# A nanobody against a Methanocalculus response regulator

A tyrosine on a strand of the target, a response regulator from Methanocalculus sp., lay at the heart of the site, with glutamate-bearing helices nearby. All structures and outcomes described here came from computation, and none was measured.

Target sequence: MTANRIWIVEDEAIIALDLKKRLETRGFVISGISDTGVDAIDKIRKHQPNLILMDITLKGDMDGINAGEIIRSEMMIPIIYLTAYSDEQTLERAMITQPYGYISKPFLEEELFSTITTAIREHSMREMGLTGI

Starting nanobody: EVQLVESGGGVVQPGGSLRLSCVASRISGRLLQVAWYRQTPGNQRDWLATIFFGGFANYADSVKGRFTVSRDNAKNTVYLQMNSLRPEDTALYYCRDHFLGYWGQGTLVTVSS

A model of the two together, with the target as the first chain:
Amino acid sequence: MTANRIWIVEDEAIIALDLKKRLETRGFVISGISDTGVDAIDKIRKHQPNLILMDITLKGDMDGINAGEIIRSEMMIPIIYLTAYSDEQTLERAMITQPYGYISKPFLEEELFSTITTAIREHSMREMGLTGI
Amino acid sequence: EVQLVESGGGVVQPGGSLRLSCVASRISGRLLQVAWYRQTPGNQRDWLATIFFGGFANYADSVKGRFTVSRDNAKNTVYLQMNSLRPEDTALYYCRDHFLGYWGQGTLVTVSS
């Protein structure tokens, strides 16, 4: 497996660093961390990670779903949203960005790692034109 | 606000099978990403399996090959098929939709001779 570069978009630094440490322990590479949607879009364009962990709630004018919309319109990079429970309208907004999954906080490690690995594998198969494999 | 309701638990002999069901009481009419967990007294909940809206699934190593998760979107229901059950599978089993986040009361599975 060569696709293991993760970008973290999270405005709470303690959560972002905890995610980075846990993921690096399991062999993922954290390509970068952004604390705003604007920074995330700019940096992700340049670095082209294999997967984005995107907090729905971000500081500033742009939330994670807005950032996700822009990223998905420009780039074929899978997004997994990090959520702390949200309402039906937020769910519908997130679904439009066609995310590969959702992870609620606080995280269960085995579930987080398996969700990331599955999303990268599923995305890679779709990019090769293999349906549902 | 919205709860998932688990059912299908019971008592079964080692080597037996059970099928659990997970139904949403009130959400926008569909389950999106549902995971199954179990908990024994004095321990934290263990993740078992997740099924995504598109129908693909992943599994914890401890249950891979014995448990299968599936969904019926027309019934807004997710299932956990548990085969080759062992005494260590005795636990309270929960389902959860990751977006909504609420925990139900669970359904008890007891594996004993």

Residues are numbered sequentially along each chain, without an antibody numbering scheme. That tyrosine, target Y102, was met at the outset by binder Q33 in CDR1 and by H98 and F99 in CDR3. The binder's CDR2 and its framework residues Y37 and W47 lay along the helical stretch from target E110 to E122.

## CDR2 and its neighbours

The N58G mutant was examined, and predicted binding to the target was enhanced by the swap. In CDR2, the asparagine had hydrogen-bonded to target S114 and T118, which glycine only grazed. Binder I27 and L100 gained packing on target E88 and L91, respectively, while binder H98 lost contact with target Y102, I103 and the S104 backbone. Removing the side chain may have let the whole binder settle differently. N58G was carried forward.

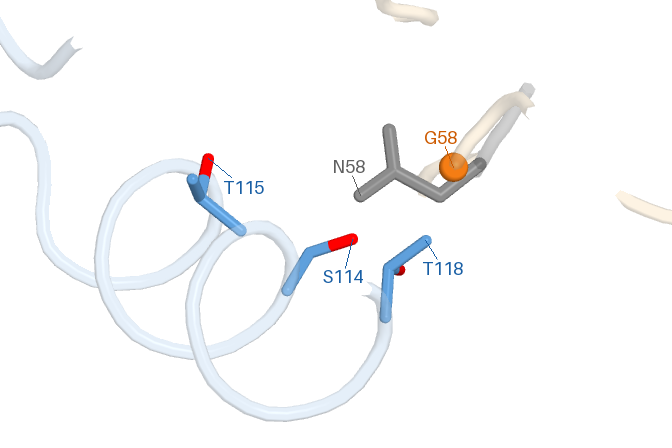
N58G beside target S114, T115 and T118, with the old side chain gray, the new one orange and target residues blue. Here and below, any dashes link polar atoms that lie close in one sampled model; the description keeps to bonds found in a majority of the models.

The F53I form was predicted to grip the target about as tightly as the running best. This CDR2 phenylalanine had rested on target M95 and Y102, and isoleucine kept only Y102. A smaller hydrophobic side chain apparently sufficed, but the swap was not kept.

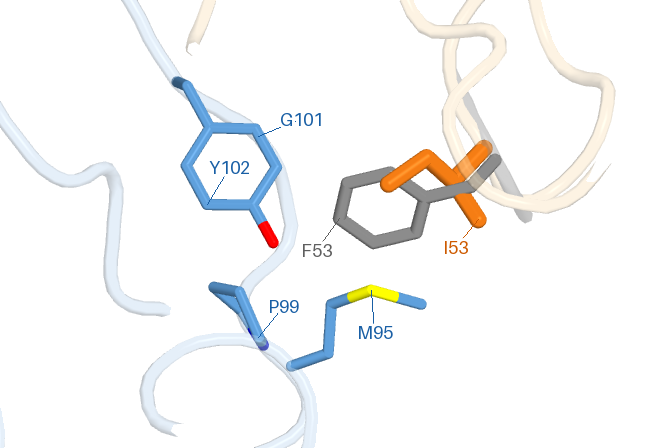
F53I with target M95, P99, G101 and Y102.

When I27L and F56K were assessed together, the mutant underperformed the running best in the prediction. In CDR1, leucine touched target E88 as isoleucine had. In CDR2, lysine formed a salt bridge with target E122 but gave up the ring's packing against target Y100 and T118. The charge pair may have been a poor trade for that nonpolar surface, though neither swap was tested alone. Both were dropped.

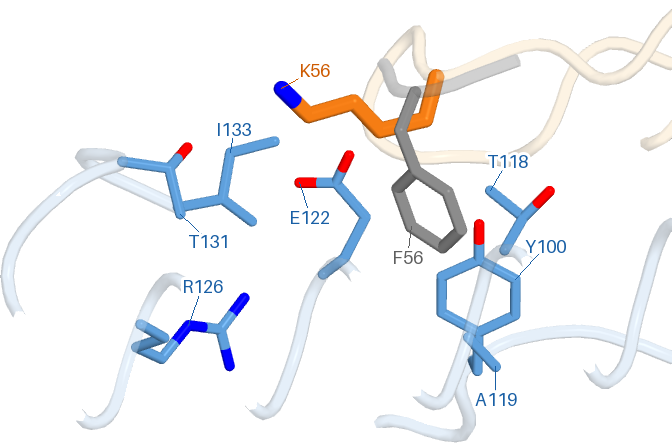
F56K among target residues including Y100, T118 and E122.

Against the target, the Q33M and F53W mutant was computed to perform far worse than the running best. No reliable bound arrangement emerged, leaving no new contacts to inspect. Binder Q33 had lain against target G101 and Y102 and hydrogen-bonded to the Y102 backbone, a bond methionine is ill suited to replace. That loss or the bulk of tryptophan could have been responsible, and neither swap was kept.

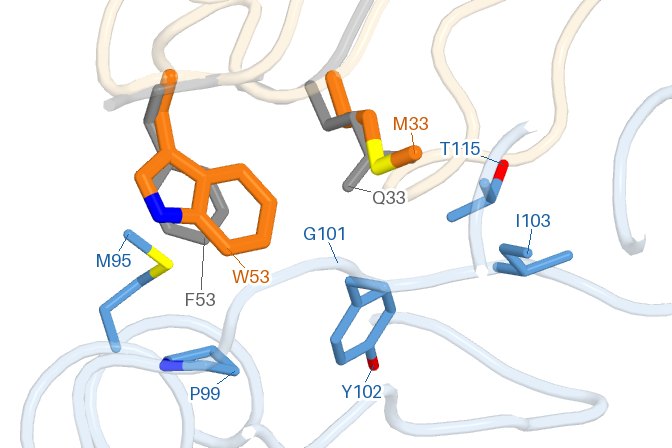
F53W and Q33M near target M95, G101 and Y102.

## CDR3 and the surface around target Y102

With F56M and F99L, the predicted affinity for the target fell. The CDR2 methionine ran along target T118, R121, E122 and M125. In CDR3, F99 had reached target I56, S86, T90, L91, A94 and Y102, whereas leucine held only L91 and Y102 and lost the backbone hydrogen bond to S86. An underfilled hydrophobic pocket seemed the likelier cause, although the swaps were not separated. The running best stood.

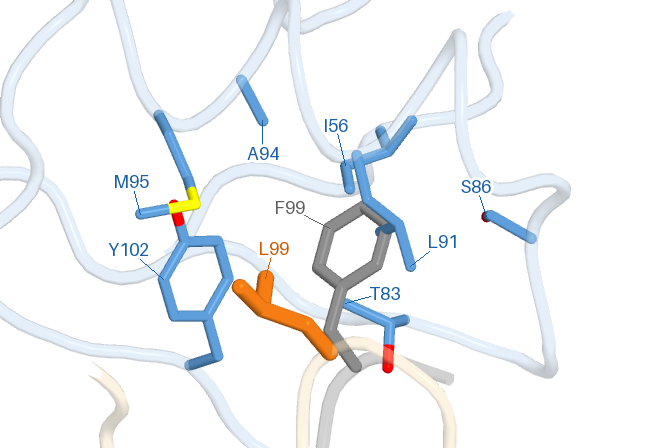
F99L amid target I56, S86, L91, A94 and Y102.

L100N was examined next, and it diminished modelled binding. The CDR3 leucine had packed against target D87, E88 and L91, while asparagine merely brushed target Y85. Even acidic residues offer methylene groups for packing, which probably helped leucine suit this patch. Leucine stayed.

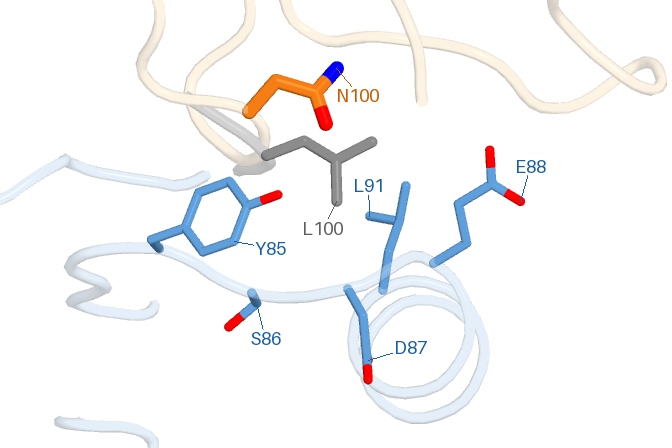
L100N alongside target Y85, D87, E88 and L91.

The H98P form was expected to grip the target more tightly. Histidine had touched and hydrogen-bonded to target E111, whereas proline lay against target Y102. Binder F52, F53 and F99 also picked up target T118, Y100 and T83, respectively. Proline restricts the backbone and presents a small nonpolar ring, so it may have both steadied CDR3 and complemented the tyrosine. H98P joined N58G in the running best.

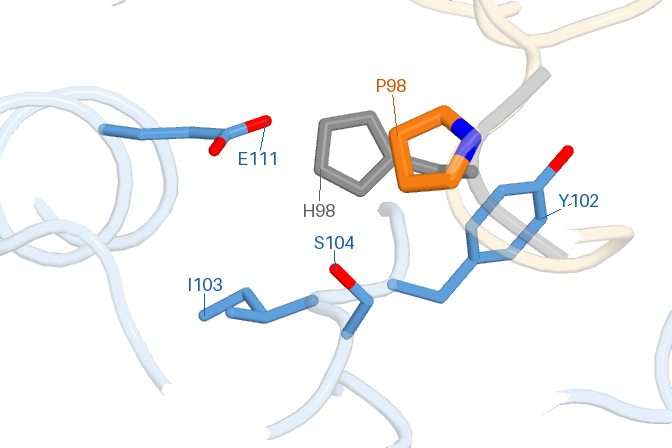
H98P with target Y102, I103, S104 and E111.

On assessment, P98N was predicted to underperform the running best. Asparagine lost the packing on target Y102 and made only glancing contact with target T83, S104 and E111. The neighbouring binder F99 lost target T83 and its backbone bond to target S86, consistent with proline having organised the loop. Proline was retained.

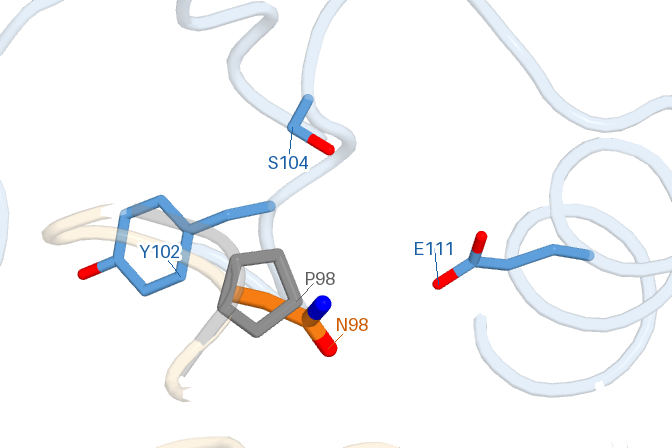
P98N near target Y102, S104 and E111.

## CDR1, CDR2 and the target helices

In the model, the L32W mutant performed on par with the running best. The CDR1 leucine had scarcely reached the target, while tryptophan covered target L91, E92, M95 and Y102. However, binder F53 lost target Y100 and Y102, and binder F99 lost target A94. The large ring seemed to redistribute packing with no net benefit, and it was not adopted.

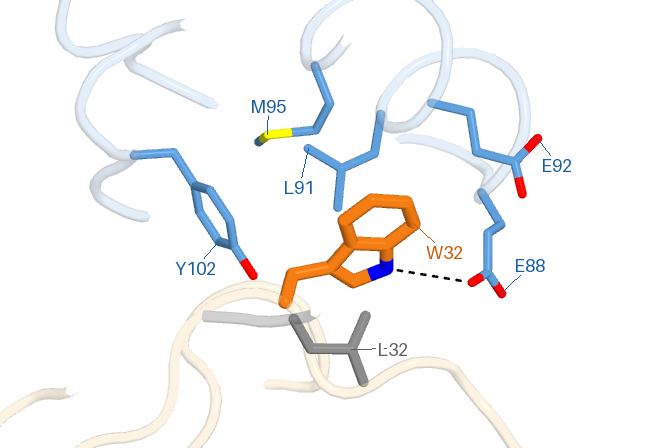
L32W beside target L91, E92, M95 and Y102.

With F52V, computed affinity fell sharply. Valine in CDR2 still touched target T115 and T118, as phenylalanine had, but the binder shifted. Despite some new contacts, its Q33 no longer packed against target Y102, nor its Y37 against target L108. The ring may have acted as a spacer that kept the rest of the interface in register, and it stayed.

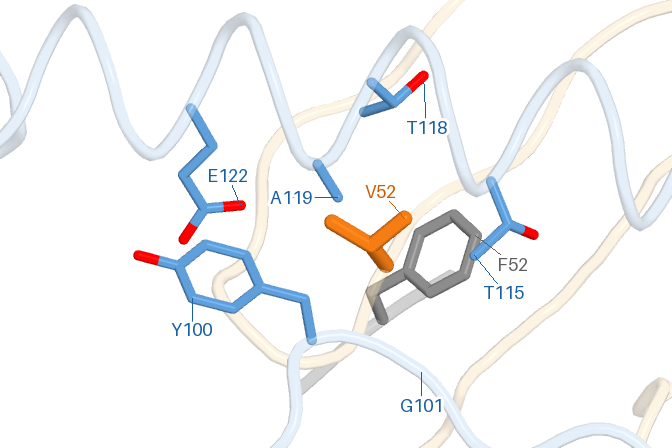
F52V with target Y100, G101, T115 and T118.

R30K and F99Y were examined together, and predicted binding was greatly diminished. The mutant could not be placed on the target with confidence. R30 in CDR1 had only skimmed target E92 and M95, whereas binder F99 had filled the pocket by target I56 and A94. Burying a tyrosine hydroxyl there could have been costly, but the lysine's share remained unknown. Both swaps were discarded.

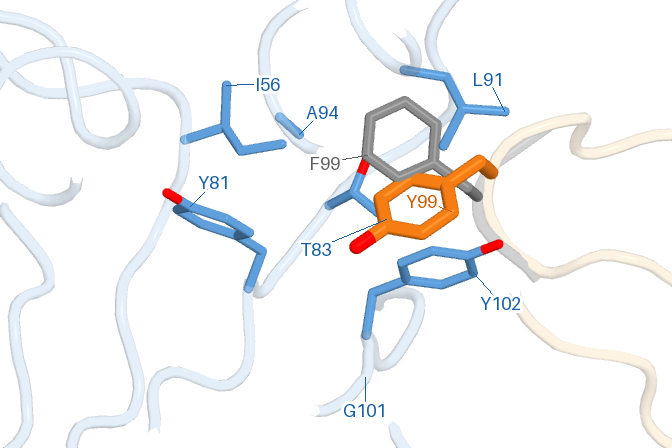
F99Y laid onto the earlier design's pose, among target I56, Y81, T83, L91, A94 and Y102.

The A35E form was modelled as gripping the target far less tightly. The small CDR1 alanine had sat just within reach of target E111. Glutamate put a second negative charge there, and binder Y37 lost its packing on that same target residue. Repulsion, perhaps with crowding, was the likely explanation, and alanine was kept.

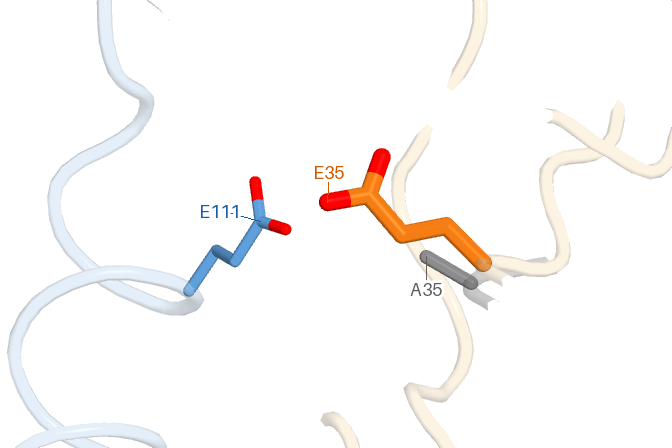
A35E next to target E111.

## The loops around target Y85 to M95

Assessed as a pair, R30K and P98R left the binder far behind the running best in the prediction. Lysine found no lasting target contact. Arginine replaced proline's packing on target Y102 with hydrogen bonds to target Y85 and S104 and a salt bridge to target E111, while binder Y37 lost its packing on E111. These polar links may not have repaid the loss of proline's shape, though R30K was never tested alone. Neither swap advanced.

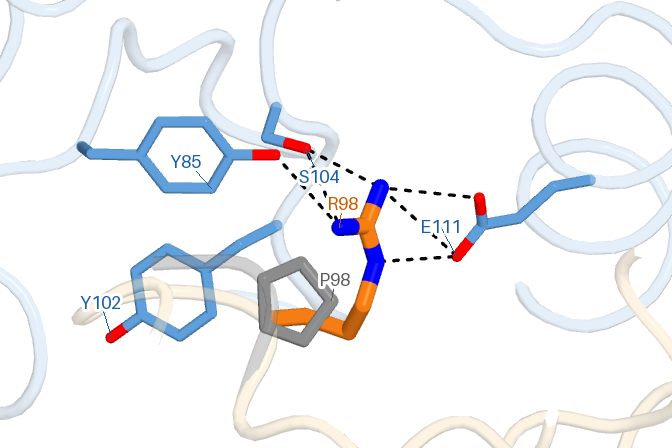
P98R with target Y85, Y102, S104 and E111.

Against the target, the F53W and L100R mutant was predicted to perform worse than the running best. Tryptophan kept target M95 but lost target P99, Y100 and Y102. Arginine traded leucine's packing for contact with target Y85 and a salt bridge to target E88. The binder shifted, and its Y37 stopped packing against target L108 and E111. Either larger side chain might have displaced it, and both were dropped.

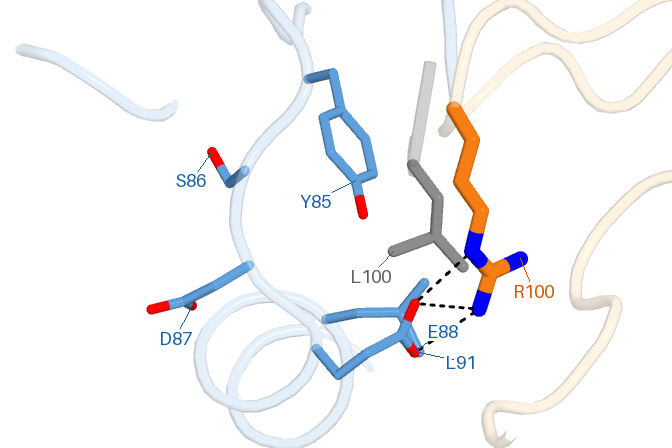
L100R alongside target Y85, D87, E88 and L91.

With G29I and L31M, both in CDR1, predicted affinity rose. Binder position 29 made no persistent target contact before or after, and methionine lightly touched target L91, E92 and M95 where leucine had held nothing. Binder F53 lost target Y100. The contacts did not explain the gain, and neither swap could be credited alone. Both were carried forward.

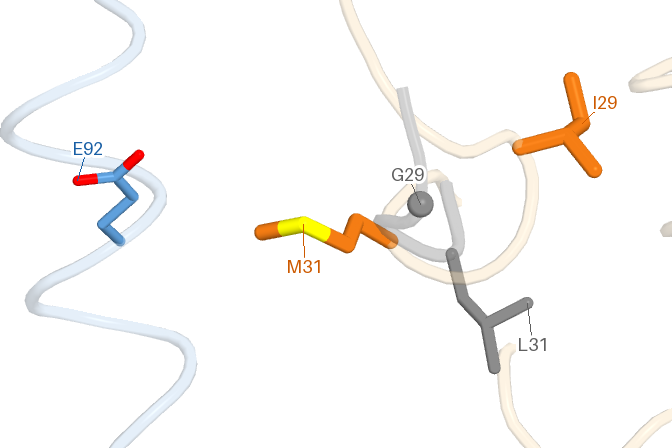
L31M and G29I with target E92.

## The whole interface

The overall best carried G29I, L31M, N58G and H98P. It was predicted to bind far better than the starting nanobody, with a confidently modelled interface.

Final nanobody: EVQLVESGGGVVQPGGSLRLSCVASRISIRMLQVAWYRQTPGNQRDWLATIFFGGFAGYADSVKGRFTVSRDNAKNTVYLQMNSLRPEDTALYYCRDPFLGYWGQGTLVTVSS

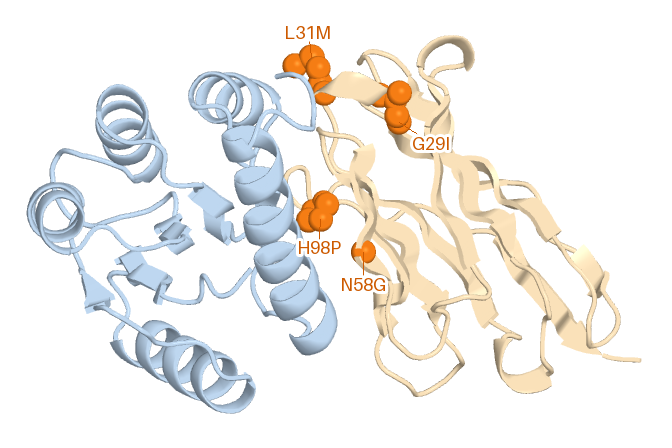
The final complex, with the target pale blue, the binder pale orange and side chains that differ from the start as orange spheres.

The predictions favored fitted, largely nonpolar packing. In CDR3, that meant proline at 98, phenylalanine at 99 in the pocket by target I56, L91 and Y102, and leucine at 100. In CDR2, it meant glycine at 58, a full ring at 52 against target T115 and T118, and probably another at 56, while 53 accepted either phenylalanine or isoleucine. The CDR1 pair I29 and M31 was favored for reasons that remained unclear. Binder Q33 hydrogen-bonded to the target Y102 backbone, and framework Y37 and W47 flanked target E111, though none of these was swapped alone.

The predictions disfavored an acid at binder 35 beside target E111, valine at binder 52, and asparagine in place of binder P98 or L100. Mutants with lysine or arginine at binder 56, 98 or 100, always alongside another swap, also lost ground despite new salt bridges. For all its glutamates, this target appeared to want close hydrophobic fit more than added positive charge.